Minibinder variants against a Paraburkholderia PilZ domain-containing protein

The target is a PilZ domain-containing protein from Paraburkholderia.

Target sequence: MRMRSGLDMRREVRTPLLFAPLLLNKDGRALAQVADLSSRGALLHARNGLLFRGETVSGWLQSAPIDDEDEIVLAVALDVRWISEDQERGWSRVGCEMHPLDHRSRVRLQDLIAKAAP

Starting binder: SSKLKYILQPLLISLLPIPGQPPPKPDIEKVAKEGVKQLIENGLAEKVEIFMKGFKKIVKKLTERGQIEVDEETVEKLLERLAEEVKKAQ

The two are predicted to dock like this:
């Protein structure tokens, strides 16, 4: 228990940040782990060579499973703006801009972010 | 608080496909132990059970999609034992 009150113990704890959402393609295949997420874009971790600068990835952001809470799944389209490869670690950081979301999708995005927070 | 910048280093990257190669056969126990270690180091030991449950589900989904190759029954048994060991240790 952090410094928060005991009332925060009444329900199951939200998924910790360690369960970053996954970016799935249209076939449901995991492409990347989401390292940072906002309404304007995403920072992804992906294996070297998997994503290419300049492509648009259409698919879903999927939150980690929680016992008594449904997964949050959000349809997104991301423009890959830059890739920074780390040859020693075998993975890349991938900076993406998110296509505009309507109001309902923005609310769902905030819920997904909140569910992943510590 | 609404940030997704997280405690775990790229934990799931070892589970993701490598272009031009067959699905990886990751060491699921090693990845799970590293996740638990990072949780404890960040003062989040109370989240270990949630982590273990979620990790099992992610591994199952990736296996069903053919993106990794693991024995799901072995994974469940190993992760249950790890969760029990963590409870007894703390």
């Amino acid at each position: 228990m952090r410094m928060r009150s005991g009332l925060d113990m009444r329900r199951e704890v939200r998924t910790p940040l360690l369960f970053a959402p996954l970016l799935l393609n249209k076939d449901g295949r995991a492409l990347a782990q989401v390292a940072d997420l906002s309404s304007r874009g995403a920072l992804l971790h992906a294996r070297n060579g998997l994503l290419f600068r300049g492509e648009t990835v259409s698919g879903w952001l999927q939150s980690a499973p929680i016992d008594d809470e449904d997964e949050i799944v959000l349809a997104v389209a991301l423009d890959v703006r830059w890739i920074s490869e780390d040859q020693e670690r075998g993975w890349s950081r991938v900076g993406c801009e998110m296509h505009p979301l309507d109001h309902r999708s923005r609310v769902r995005l905030q819920d997904l972010i909140a569910k992943a927070a510590p | 608080s609404s940030k997704l910048k997280y405690i775990l280093q790229p934990l799931l990257i070892s589970l993701l496909p490598i272009p031009g190669q067959p699905p990886p056969k990751p060491d699921i126990e090693k990845v799970a132990k590293e996740g638990v270690k990072q949780l404890i180091e960040n003062g989040l030991a109370e989240k270990v059970e949630i982590f273990m449950k979620g990790f099992k589900k992610i591994v199952k989904k990736l296996t069903e999609r053919g993106q990794i190759e693991v024995d799901e029954e072995t994974v469940e048994k190993l992760l249950e034992r790890l969760a029990e060991e963590v409870k007894k240790a703390q």

All structures and effects on binding are computed with a model, and none is measured.

Variant 1. S2K/I58Y edits the starting binder, which serves as the first reference. Ser2, in the binder's N-terminal loop, has no lasting contact, while Ile58, in its third helix, rests against target Phe19 and Pro65. The variant outperforms the reference in silico, and both edits carry forward. Lys2 remains free, and Tyr58 keeps both partners and adds target Ile66. The binder also shifts, so that its Arg65 takes over from its Lys61 in a salt bridge to target Glu71. The larger ring may cover this hydrophobic patch better, although the two edits are not tested separately.

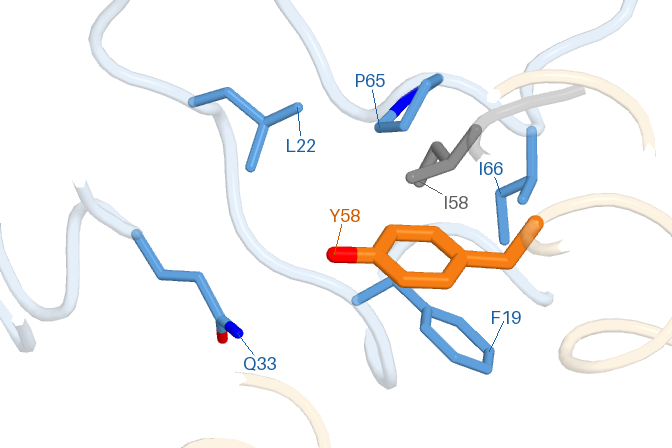
I58Y near target Phe19, Pro65 and Ile66, with the old side chain in gray, the new one in orange and target residues in blue. These views use one predicted model apiece and draw its polar contacts as dashes; a bond that most other predictions lack is treated as absent in the text.

Variant 2. Y6F removes the hydroxyl from binder Tyr6, a loop residue with no consistent partner on the target. It scores below the reference and is dropped. Phe6 lies against target Arg89 and Trp91, and binder Ser1 loses touch with target Pro118. These contacts offer no clear explanation, but they show that new packing need not improve a prediction.

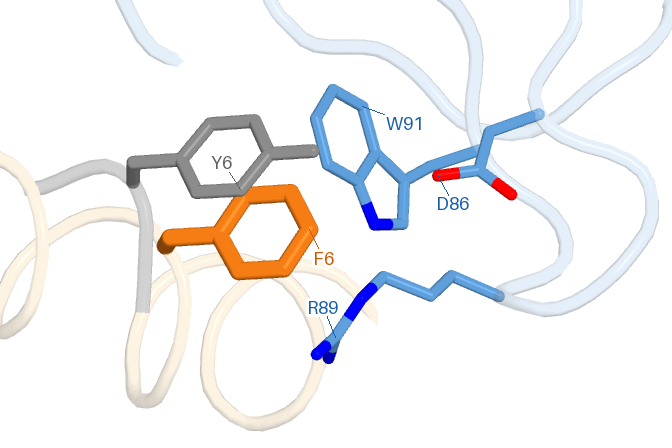
Y6F with target Asp86, Arg89 and Trp91.

Variant 3. K57R changes a lysine in the binder's third helix that touches target Ile66 and forms a salt bridge with target Asp68. The modelled interaction gets weaker, so Lys57 stays. Arg57 runs along target Pro65, Ile66 and Asp67 and hydrogen bonds to the Asp67 backbone. The salt bridge is gone, however, as is the contact between binder Tyr58 and target Pro65. These losses may outweigh the gains, even though the positive charge is conserved.

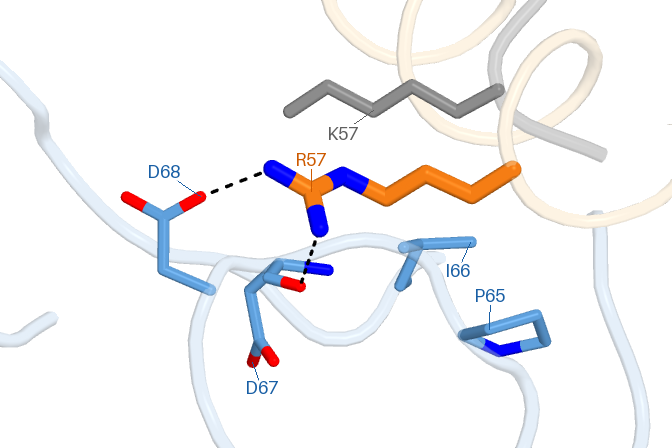
K57R beside target Pro65, Ile66, Asp67 and Asp68.

Variant 4. P23A/I50L alters binder Pro23, a loop residue that grazes target Arg29, and binder Ile50, which sits in the third helix against target Val13, Thr15 and Leu18. The pair comes out behind in the prediction and is not kept. Both new residues have the same partners as the old ones, so the contacts do not account for the result. A looser loop without proline or a poorer fit for leucine could be responsible.

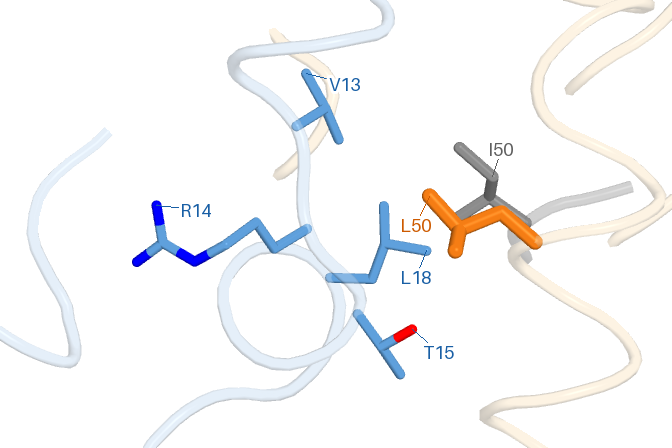
I50L with target Val13, Thr15 and Leu18.

Variant 5. I13F puts an aromatic ring in the binder's first helix, where Ile13 nestles against target His45, Arg47 and Trp91. The variant is inferior by the score, and the reference stands. Phe13 retains target Arg47 and Trp91 but exchanges His45 for Ala46, while neighboring binder Ser14 loses its backbone hydrogen bond to target Arg47. The ring is probably too bulky to fit here without disturbing the nearby backbone.

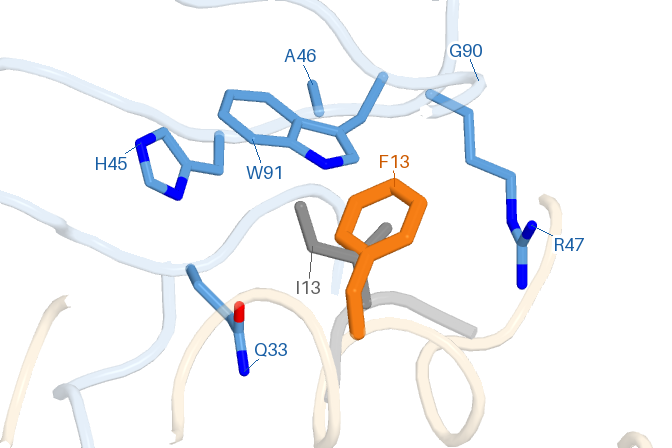
I13F among target His45, Ala46, Arg47 and Trp91.

Variant 6. I13K/L16P replaces the same isoleucine together with binder Leu16, a loop residue that contacts target Ala32 and hydrogen bonds through its backbone to target Arg47. This variant underperforms the reference by a wide margin in silico and is discarded. The model cannot place it reliably, so there are no new contacts to read. Lysine would bring a charge into a packed site near target Arg47, and proline would constrain the loop and remove a backbone NH. Either could be the cause.

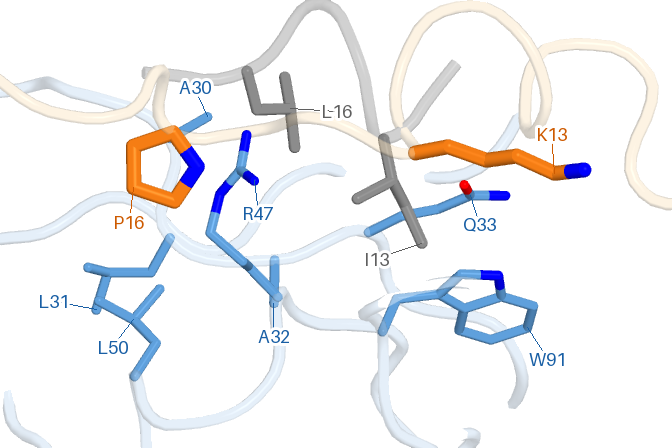
I13K/L16P with target Ala32, Gln33, Arg47 and Trp91.

Variant 7. L16E/Y58S makes binder Leu16, next to target Ala32, acidic and shortens binder Tyr58, which covers target Phe19, Pro65 and Ile66. The modelled interaction gets much weaker, and neither edit is retained. No dependable arrangement of the complex emerges. A plausible reason is the loss of hydrophobic packing at two separate patches, although each edit's share is unknown.

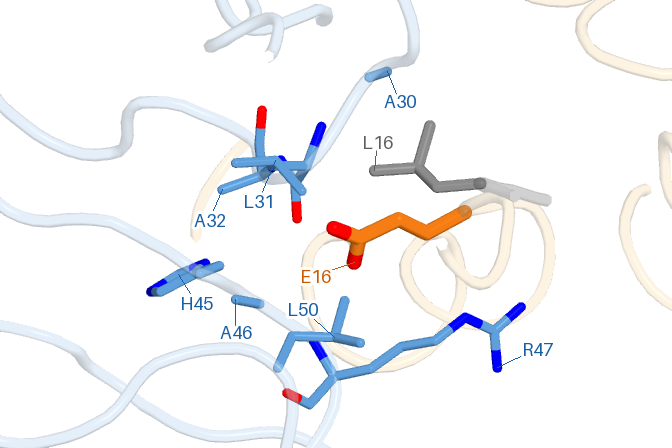
L16E, with the variant overlaid on the reference pose, near target Ala32, Arg47 and Leu50.

Variant 8. K5M removes the charge from binder Lys5, a loop residue in marginal contact with target Ala35. The variant scores about level with the reference, which stays in place. Met5 settles more fully against Ala35, and the backbone of binder Gly66 gains a hydrogen bond to target Arg29. Meanwhile, binder Ile50 and Ser1 lose target Leu18 and Pro118, respectively. The gains and losses may simply cancel.

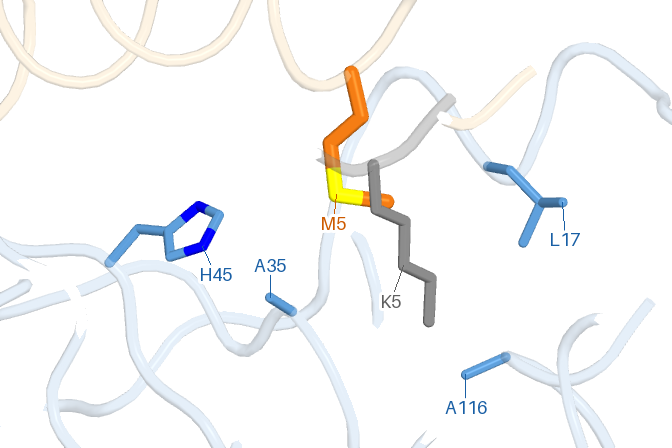
K5M with target Leu17, Ala35, His45 and Ala116.

Variant 9. K47W/L62Y enlarges two binder residues that only brush the target: Lys47, in a loop near target Val13, and Leu62, in the third helix near target Leu22. In the prediction it comes out behind, and both edits are dropped. Binder Trp47 reaches target Leu18, while binder Tyr62 meets target Leu22 and Pro65 and hydrogen bonds to target Gln62. At the same time, binder Tyr58 loses Pro65 and binder Arg65 loses its own hydrogen bond to Gln62. The new tyrosine may be taking partners from its neighbors, though the tryptophan could also contribute.

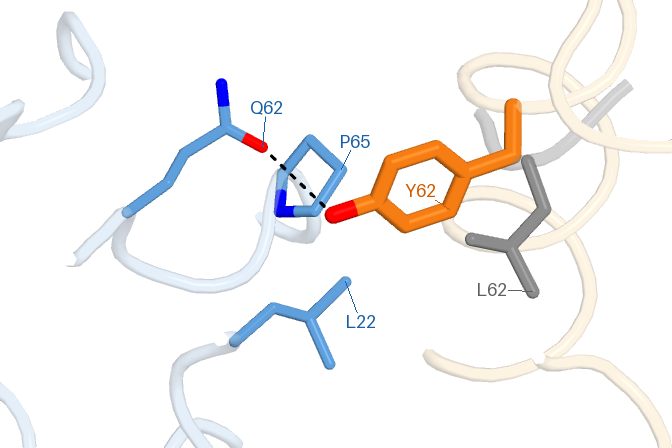
L62Y with target Leu22, Gln62 and Pro65.

Variant 10. Q67A trims binder Gln67, a loop residue that leans on target Arg29 and hydrogen bonds to the backbone of target Gly28 and Ala30. It scores far below the reference, so glutamine stays. The placement of the binder becomes uncertain. An alanine side chain cannot form hydrogen bonds, which suggests that the glutamine amide helps fasten the binder to this target loop.

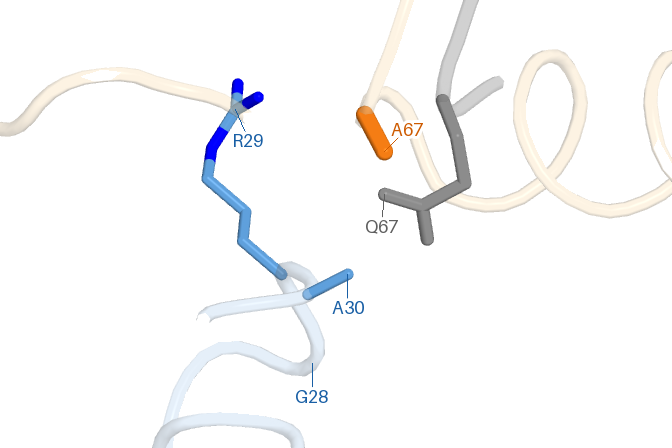
Q67A beside target Gly28, Arg29 and Ala30.

Variant 11. G54I/R65K makes two edits in the binder's third helix. Gly54 lies just within reach of target Thr15, Phe19 and Ile66, and Arg65 forms a hydrogen bond with target Gln62 and a salt bridge with target Glu71. By the score the variant is greatly inferior, and it is set aside. The model finds no trustworthy pose. Isoleucine may not fit where glycine lets the helix approach closely, and lysine may be unable to serve both of arginine's partners. The two effects cannot be separated here.

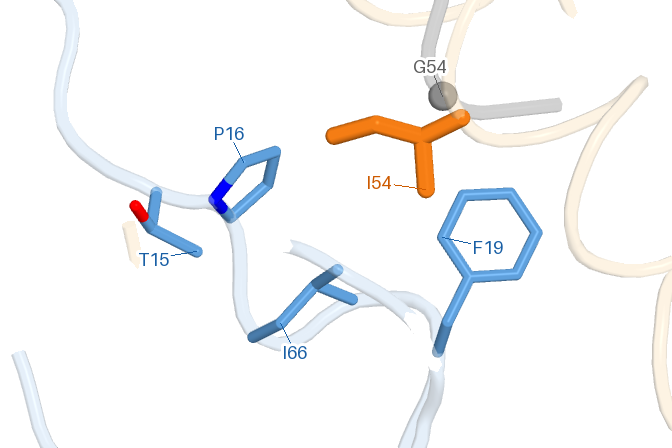
G54I with target Thr15, Pro16, Phe19 and Ile66.

Variant 12. E69D shortens binder Glu69, a loop residue without a regular target contact, by one methylene. The modelled interaction gets stronger, and this variant becomes the reference. Asp69 has no regular contact either, but binder Phe55 now meets target Phe19 and binder Gln67 rests against target Ala30. The effect is presumably indirect, perhaps through the shape of the loop that carries Gln67.

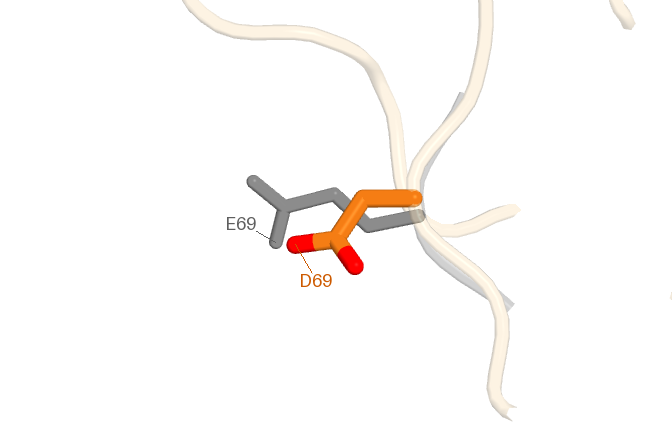
E69D, with no target residue near enough to be drawn.

Variant 13. L16W places a large ring system at binder Leu16, which touches target Ala32 and bonds through its backbone to target Arg47. The variant comes out far behind in the prediction, and leucine is retained. Trp16 keeps the backbone hydrogen bond but leaves Ala32 for target Ala30, Leu31, Gln33 and Arg47. The binder moves, and its Leu4, Pro10 and Leu12 lose target Leu18, Trp91 and Phe19, respectively, as its N-terminus finds other partners. Tryptophan seems too large for the site. Along with the paired proline and glutamate edits, this points to a preference for a medium-sized aliphatic side chain.

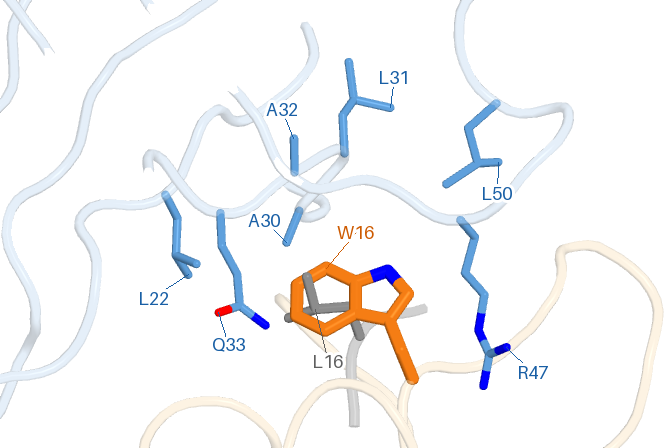
L16W among target Ala30, Leu31, Ala32, Gln33 and Arg47.

Variant 14. S1L makes the binder's first residue hydrophobic, replacing a serine that skims target Pro118. It underperforms in silico and is not carried forward. Leu1 lies against target Val13 instead. It may draw the terminus into a less favorable position, but the contacts give no firm reason.

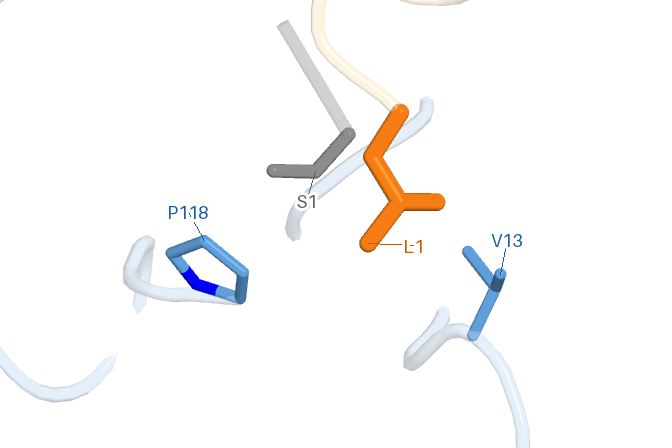
S1L with target Val13 and Pro118.

Variant 15. L8V puts a shorter, beta-branched side chain in the binder's N-terminal loop, where Leu8 contacts target Leu18. The variant is superior by the score and becomes the reference. The pose changes, and Val8 sits against target strand residues Gln33, Ala35 and His45. Binder Lys3 gains target Asp36 and Ser38, while binder Leu4 gives up target Leu18 and forms a backbone-to-backbone hydrogen bond with target Leu37. Binder Gln9 loses its hydrogen bond to target His45. Valine favors extended backbones, which may help this segment line up along the target strand.

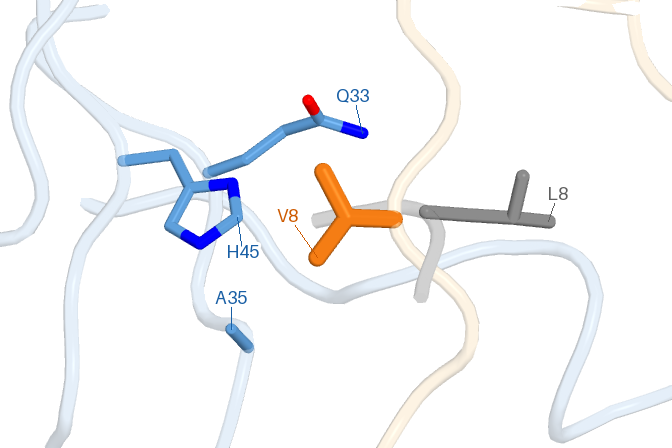
L8V, with the previous binder overlaid on the new pose, near target Gln33, Ala35 and His45.

Variant 16. I13V/K37Q shortens binder Ile13, now against target Gln33, His45 and Trp91, and neutralizes binder Lys37, which sits in the second helix close to the positive charge of target Arg89. The pair scores above the reference, and both edits are kept. Val13 still contacts His45 and Trp91, Gln37 has no lasting partner, and binder Tyr58 loses a contact with target Leu22. Relief of charge repulsion is a plausible reason, and valine may also fit its site more easily, but neither edit can be credited alone.

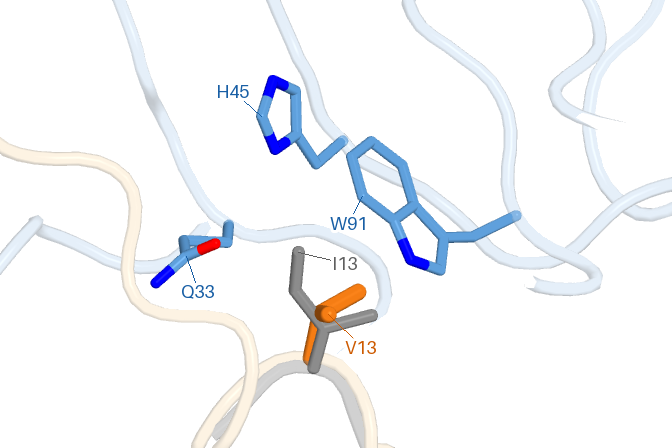
I13V with target Gln33, His45 and Trp91.

Variant 16 is the best design overall and carries S2K/L8V/I13V/K37Q/I58Y/E69D. It comes out far ahead of the starting binder in the prediction, and its interface is modelled with confidence.

Final binder: SKKLKYIVQPLLVSLLPIPGQPPPKPDIEKVAKEGVQQLIENGLAEKVEIFMKGFKKYVKKLTERGQIDVDEETVEKLLERLAEEVKKAQ

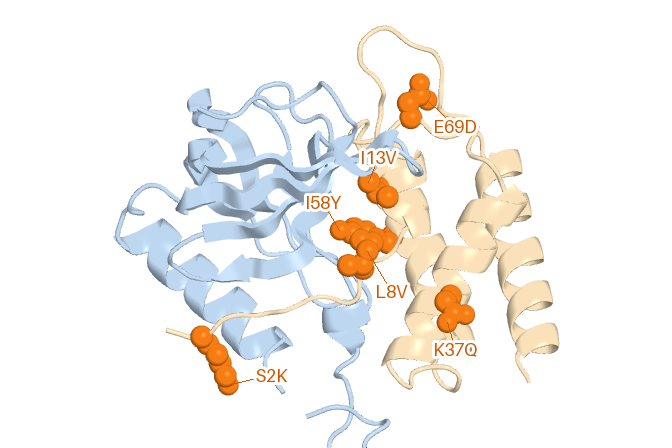
The final complex, with the target in pale blue, the binder in pale orange and the side chains that differ from the start as orange spheres.

The predictions favor a binder whose N-terminal segment pairs with the target backbone. In the final model, binder Leu4, Tyr6 and Ile7 hydrogen bond in this way to target Leu37, Ala35 and Leu17, respectively. Modest aliphatic side chains suit the stretch that follows: valine at binder position 8 against target Ala35 and His45, valine or isoleucine at 13 against target His45 and Trp91, and leucine at 16 against target Ala32.

Aromatic residues suit the patch around target Phe19, which binder Phe51 and Tyr58 cover, with the tyrosine also hydrogen bonding to the backbone of target Ala20. Long polar side chains hold the adjoining surface. Binder Arg65 pairs with target Glu71, and binder Gln67 bonds to target Gln62 and, backbone to backbone, to target Ala30. Aspartate is preferred to glutamate at binder position 69, and a neutral residue at 37 may help near target Arg89.

The predictions argue against large rings at binder positions 13 and 16, against truncating Gln67, and against S1L and the seemingly mild Y6F and K57R. Charge at 13 or 16, proline at 16, bulk at 54 and a small residue at 58 also look unfavorable, although that evidence comes only from paired edits.